Editing a minibinder against a viral ankyrin repeat protein

The target was an ankyrin repeat domain protein from an unclassified virus, possibly just one domain of the full protein.

Target sequence: MSAVQAIDAKKPLTTWDCTLAAEKGDLDQLRRLIDQGCPHNESASCQAAWRGDLATLQYLQAQGCAWTESTSAFAVAGNHFEALKWLVSQGCPIGMTTLNEVMAQNNTEMTLWVRNRIRSALQ

The site was mostly helical, with the target's aromatic W16, W50 and F74 among its acidic E23, E42 and E101. A 66-residue minibinder lay against it with two helices.

Starting binder: MSARARRRRRRFEETMEYLRRRIAEAEAELAEAERAGNPRRTEKYRRQLAKLLRFRRIMTAAYLNQ

A model of the two together, with the target as the first chain:
Amino acid sequence: MSAVQAIDAKKPLTTWDCTLAAEKGDLDQLRRLIDQGCPHNESASCQAAWRGDLATLQYLQAQGCAWTESTSAFAVAGNHFEALKWLVSQGCPIGMTTLNEVMAQNNTEMTLWVRNRIRSALQ
Amino acid sequence: MSARARRRRRRFEETMEYLRRRIAEAEAELAEAERAGNPRRTEKYRRQLAKLLRFRRIMTAAYLNQ
């Protein structure tokens, strides 16, 4: 989407617009879009998690965006241990998708942490 | 199908629509960069496409694992 198209305030906003802003790490644009009523879903949170962008994640939480296991899996996929810990502290689920992603990472501390959290949930 | 399940499916379908458009755009840009013989743009869009495909894989796996 070009910058010219984003200027037209009468154009219908979709979850695409919020997700793209999150992908680019443009929190100011994301705030403007949501102020205009832009719909959002977990994809924006997943993009923020993949970037390790805590500020955007905290903003989306304040806007009522629910998280799924996808969100934690993307924090792992981006190798963002602090974002992962924060997400889980806020109730973000961890499951098999997150485990599979962390086993592909070269981050021993994060891998052990995830495995221990899943092991505890199984007991 | 419950209302919750229908909402979850719609969110997934919205994500797949977004990814379809982004992947098609990246594929078109990659093809153009290859025709132009531009190695910097070729590598740029190859990396972008790989990221989009990984995003799709993780989202799909998470949806199916619910």
């Amino acid at each position: 989407m070009s910058a010219v198209q984003a200027i037209d305030a009468k154009k219908p906003l979709t979850t695409w617009d919020c997700t793209l802003a999150a992908e680019k790490g443009d929190l100011d644009q994301l705030r403007r879009l949501i102020d205009q009523g832009c719909p959002h879903n977990e994809s924006a949170s997943c993009q923020a998690a993949w970037r390790g962008d805590l500020a955007t994640l905290q903003y989306l939480q304040a806007q009522g965006c629910a998280w799924t296991e996808s969100t934690s899996a993307f924090a792992v996929a981006g190798n963002h241990f602090e974002a992962l810990k924060w997400l889980v502290s806020q109730g973000c689920p961890i499951g098999m998708t997150t485990l599979n992603e962390v086993m592909a990472q070269n981050n021993t501390e994060m891998t052990l942490w995830v495995r221990n959290r899943i092991r505890s949930a199984l007991q | 199908m419950s209302a919750r399940a229908r909402r979850r499916r719609r969110r997934f379908e919205e994500t797949m629509e977004y990814l379809r458009r982004r992947i098609a755009e990246a594929e078109a840009e990659l093809a153009e960069a290859e025709r132009a013989g531009n190695p910097r743009r070729t590598e740029k869009y190859r990396r972008q496409l790989a990221k989009l495909l990984r995003f799709r894989r993780i989202m799909t796996a998470a949806y199916l694992n619910q």

All structures and binding changes here are computational predictions, not experimental observations. Each mutant was made from, and compared with, the best design so far, called the template.

1. The first mutant combined E14H, R54Y and M59F. Binder E14 had hydrogen-bonded to target N41, R54 had salt-bridged target E101, and M59 had touched target E42, S70 and F74. It ranked far worse. No reliable complex emerged, so the cause could not be traced to one edit.

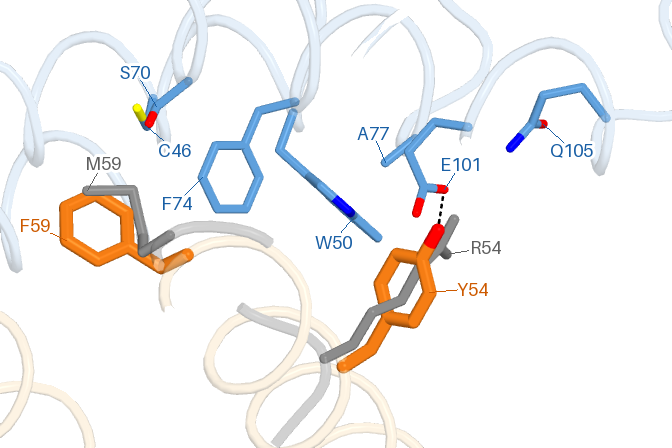
M59F and R54Y near target W50, F74 and E101, with old side chains gray, new ones orange and target residues blue. In every panel, a dashed line is a polar contact in that particular model; the description keeps to bonds found in a majority of the models.

2. E14I, alone, replaced the helix 1 glutamate that hydrogen-bonded to target N41. It was predicted to bind worse. Isoleucine only grazed target T15 and W16, and its hydrocarbon side chain could not supply the hydrogen bond, a likely reason for the decline.

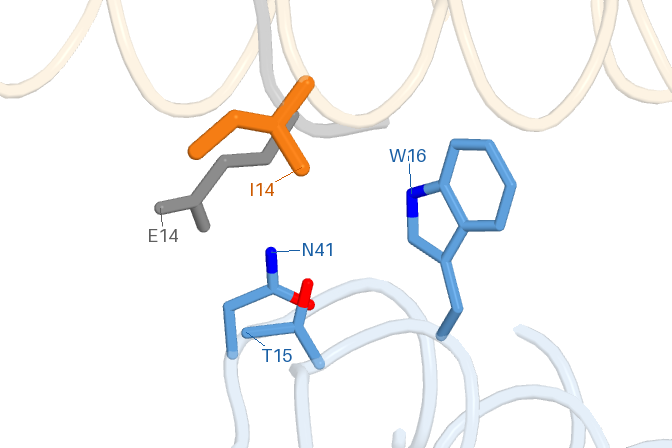
E14I beside target T15, W16 and N41.

3. Next came T15V, Y18W and K51P. Binder T15 had hydrogen-bonded to target S43, Y18 had touched target W16 and T19 while bonding to E23, and K51 had rested on target W50. The mutant ranked much worse and could not be placed reliably. Proline may have disrupted helix 2, though both other edits also removed hydrogen-bonding hydroxyls.

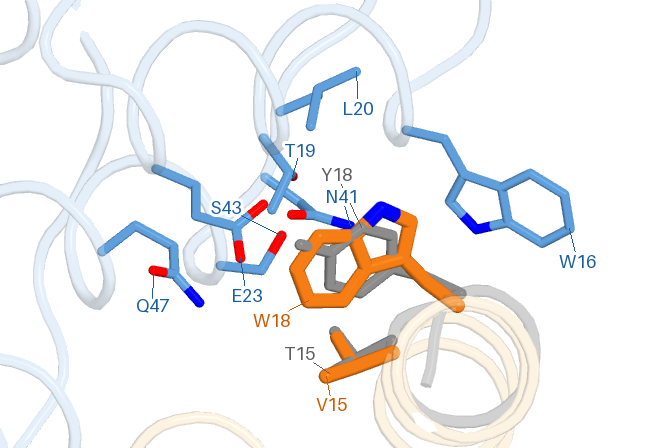
Y18W and T15V near target W16, E23 and S43.

4. R11N shortened a helix 1 residue that touched target N41 and salt-bridged target E42. The modelled interface improved, and this mutant became the template. Asparagine kept the first contact and exchanged the salt bridge for a hydrogen bond. Perhaps a compact polar group suited this edge better than a long, flexible one.

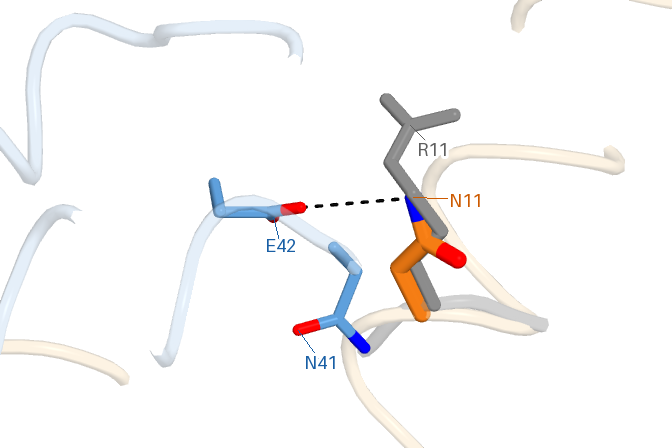
R11N with target N41 and E42.

5. R22H, I58N and M59S arrived together. Binder R22 had salt-bridged target E23, while I58 and M59 both lay against target F74. Binding was predicted to diminish sharply, with no dependable placement. Losing a charge pair and two hydrophobic side chains at once was a plausible cause.

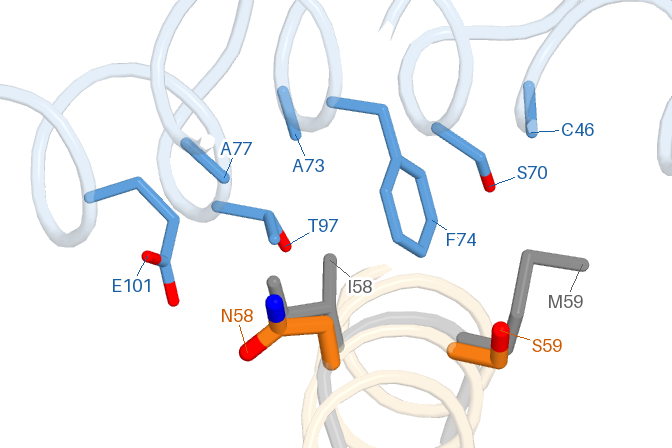
I58N and M59S laid onto the earlier design's pose, near target C46, F74 and E101.

6. This mutant carried I58F, M59F and A61G in helix 2. Binder I58 and M59 had covered target F74, and A61 had brushed target T97. It ranked far worse, again without a trustworthy complex. Two adjacent rings may have crowded the surface, or glycine may have loosened the helix.

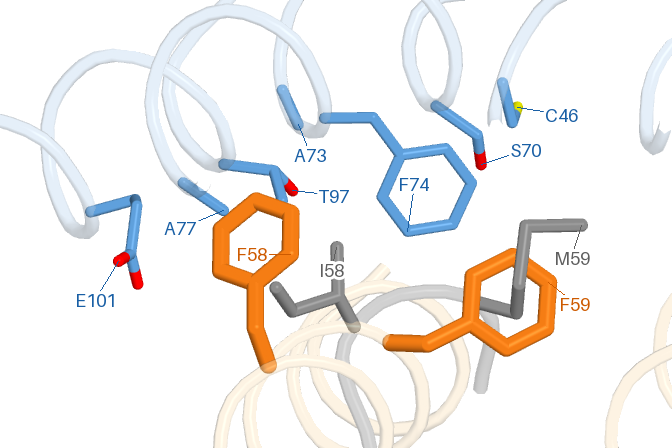
I58F and M59F around target C46, F74 and E101.

7. A62V enlarged a helix 2 alanine that sat against target S70 and T97. The edit was predicted to impair binding. Valine kept both contacts and reached target E69, but binder M59 lost target C46. The branched side chain may have nudged the helix from its seat.

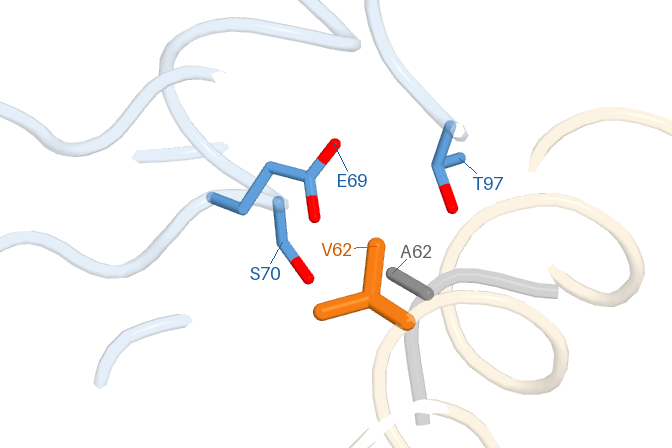
A62V beside target E69, S70 and T97.

8. R54Y was then tested alone. The arginine had lain against target W50 and A77, hydrogen-bonded to the A77 backbone and salt-bridged target E101. The modelled interface deteriorated badly. Tyrosine still touched all three and hydrogen-bonded to E101, but the charge pair and backbone bond were gone, suggesting that these mattered more than simply filling the space.

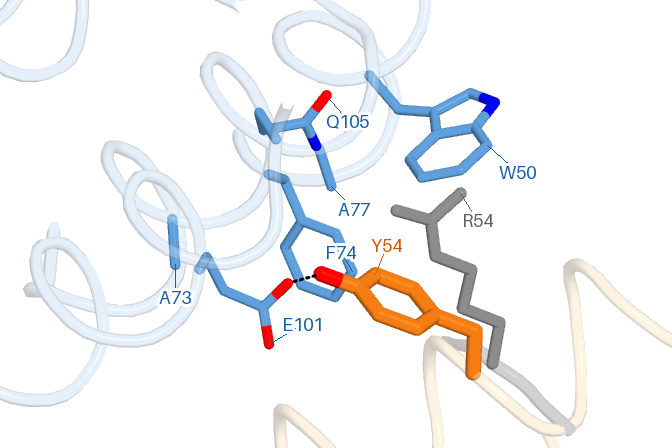
R54Y among target W50, A77 and E101.

9. R10G, T15D and F55Q came as a set. Binder R10 had no lasting target contact, T15 hydrogen-bonded to target S43, and F55 touched target C46, Q47, W50 and F74. The mutant was predicted to bind better and became the template, retaining R11N. Q55 hydrogen-bonded to target Q47 while staying against both aromatic rings. D15 kept the S43 bond despite approaching the like charge of target E42, and binder K51 gained a salt bridge to target E23. The added polar pairings may have helped, but no single edit could be credited.

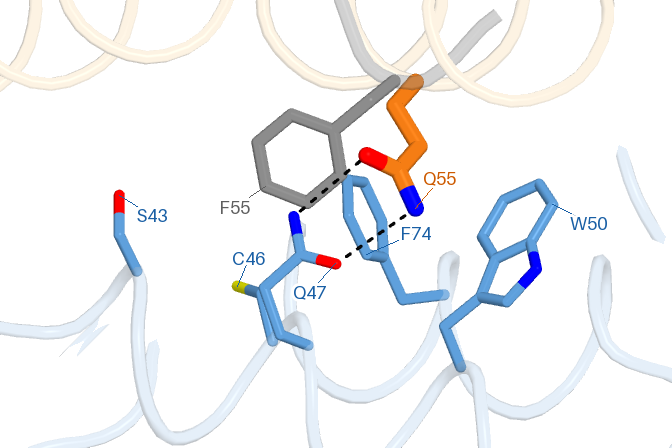
F55Q among target Q47, W50 and F74.

10. L19M, R54F and A62L followed. Binder L19 had skimmed target Q47, R54 had bonded to target A77 and E101, and A62 had touched target T97. Predicted binding was greatly impaired. F54 made neither polar bond, L62 reached target E69 and S70, and binder M59 lost target C46 and S70. This echoed the single edits at 54 and 62, so both may have contributed.

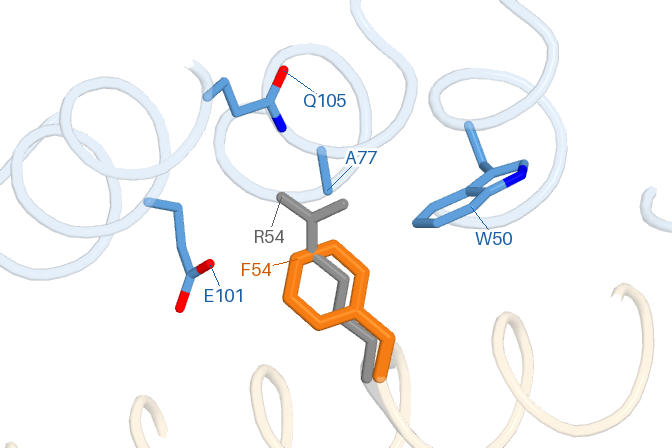
R54F near target W50, A77 and E101.

11. D15H replaced the aspartate that hydrogen-bonded to target S43 and sat near target E42. The mutant ranked about the same, and the template stayed. Histidine removed the like-charge pairing and touched target S43, C46 and F74, but gave up the hydrogen bond, while binder M59 lost target C46. Gains and losses may have cancelled.

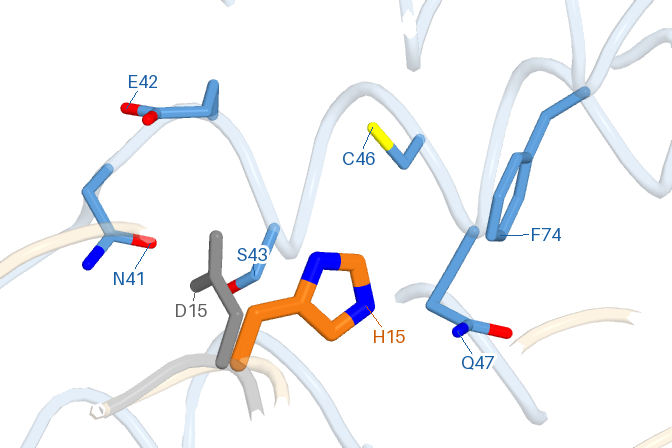
D15H near target E42, S43, C46 and F74.

12. In E14N, E25L and M59H, the outgoing E14 had hydrogen-bonded to target T15 and N41, E25 had touched target W16, and M59 had spanned target C46, S70 and F74. The combination was predicted to diminish binding. N14 bonded to target T15 and W16 but not N41, and L25 made no lasting contact. H59 bonded to target S70 and kept F74 but lost C46. The new bonds apparently did not repay those losses.

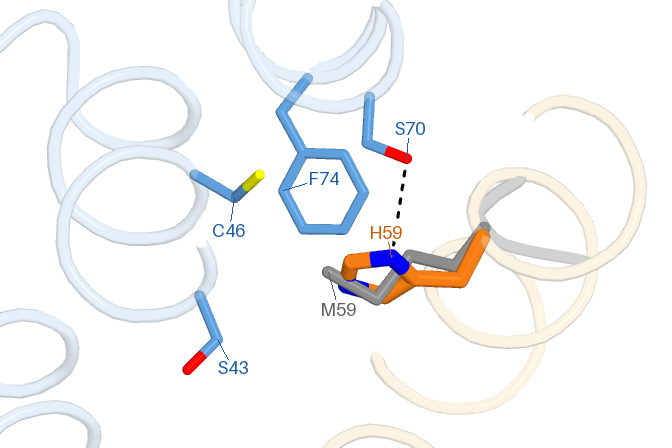
M59H beside target C46, S70 and F74.

13. Q55L, A61V and A62L added hydrophobic bulk to helix 2. Binder Q55 had hydrogen-bonded to target Q47, and both alanines lay by target T97. The mutant ranked much worse, and its position on the target was uncertain. The missing amide or crowding near T97 could have been responsible.

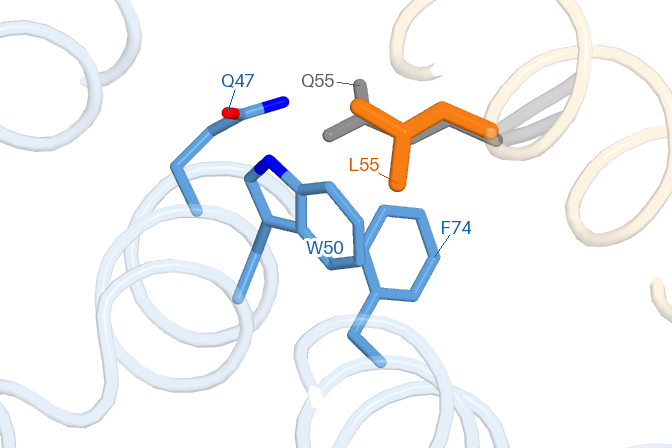
Q55L near target Q47, W50 and F74.

14. Y18H, R22H and K51H changed three partners of target E23: binder Y18 had hydrogen-bonded to it, and R22 and K51 had salt-bridged it. The mutant was predicted to bind far worse. The histidines kept contact with target W16 or W50, but none engaged E23, and binder Q48 lost its bond there too. Shorter and mostly uncharged, histidine was probably a poor partner for that carboxylate.

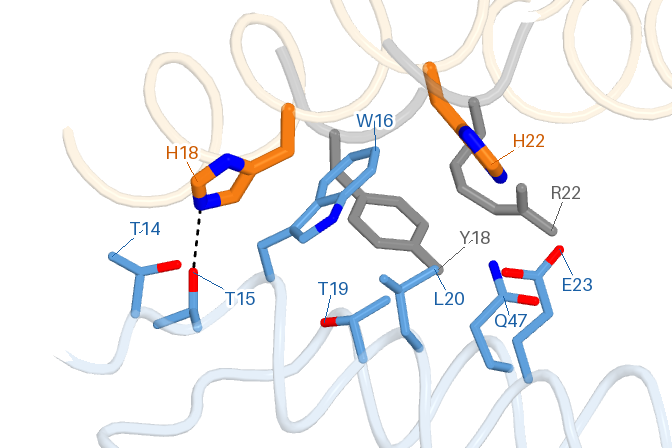
Y18H and R22H near target W16, L20 and E23.

15. L52D, R54Q and A62G altered helix 2, where L52 had grazed target E23, R54 had bonded to target A77 and E101, and A62 had met target T97. The modelled interface deteriorated markedly. D52 put negative charge beside E23, Q54 offered E101 only a neutral hydrogen bond and lost A77, and G62 made only faint contact. Any of these could have hurt.

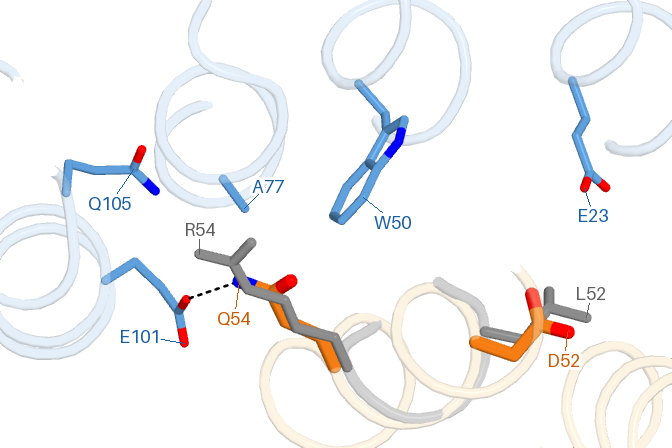
R54Q and L52D near target E23, W50 and E101.

16. R21A, Q55F and A61V were combined. Binder R21 had rested on target W16, Q55 had bonded to target Q47, and A61 had brushed target T97. The mutant ranked far worse. F55 touched more of the target without that bond, V61 met T97, and A21 lost W16. Binder E14 and Y18 also lost their bonds to target N41 and E23, so the extra hydrophobic contact may have come at the expense of helix 1's fit.

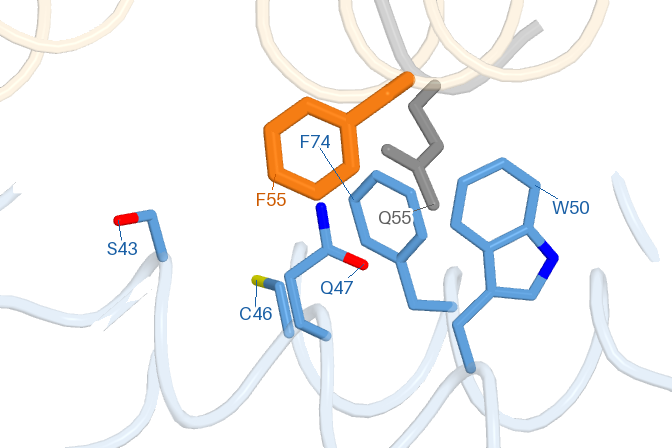
Q55F among target C46, Q47, W50 and F74.

The best design overall was mutant 9, carrying R10G, R11N, T15D and F55Q. It was predicted to bind far better than the start, with a confidently modelled interface, although binder N11 was no longer among its steady contacts.

Final binder: MSARARRRRGNFEEDMEYLRRRIAEAEAELAEAERAGNPRRTEKYRRQLAKLLRQRRIMTAAYLNQ

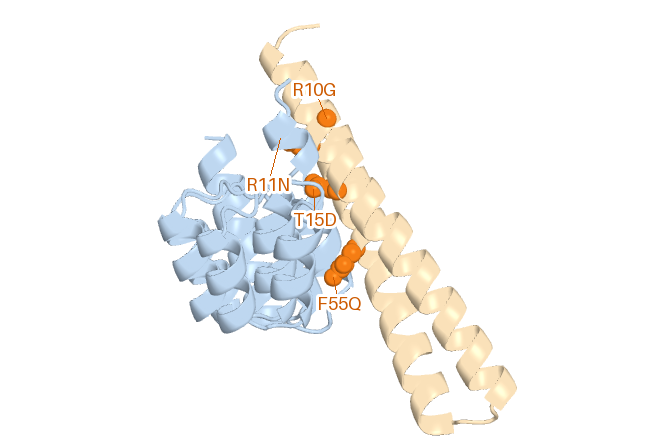
The final complex, with the target pale blue, the binder pale orange and side chains that differ from the start as orange spheres.

For this target, the predictions favored long positive side chains that paired with its acids while lying against its tryptophans. The clearest case was binder R54, between target W50 and E101. Binder R22 and K51, with the hydroxyl of Y18, served target E23, while Y18, R21 and R22 covered target W16, though these were only tested in combinations.

They also favored glutamate at binder 14 for target N41 and a small alanine at 62 against target T97. Flexible hydrophobic side chains at 58 and 59 and glutamine at 55 covered target F74, again on evidence from combined edits. Asparagine was preferred to arginine at binder 11, and 15 accepted aspartate or histidine about equally.

The changes to avoid were neutralizing 54, making 14 hydrophobic and enlarging 62. Stripping target E23 of its partners, or putting aromatic rings at 58 and 59, also appeared only in mutants predicted to bind worse.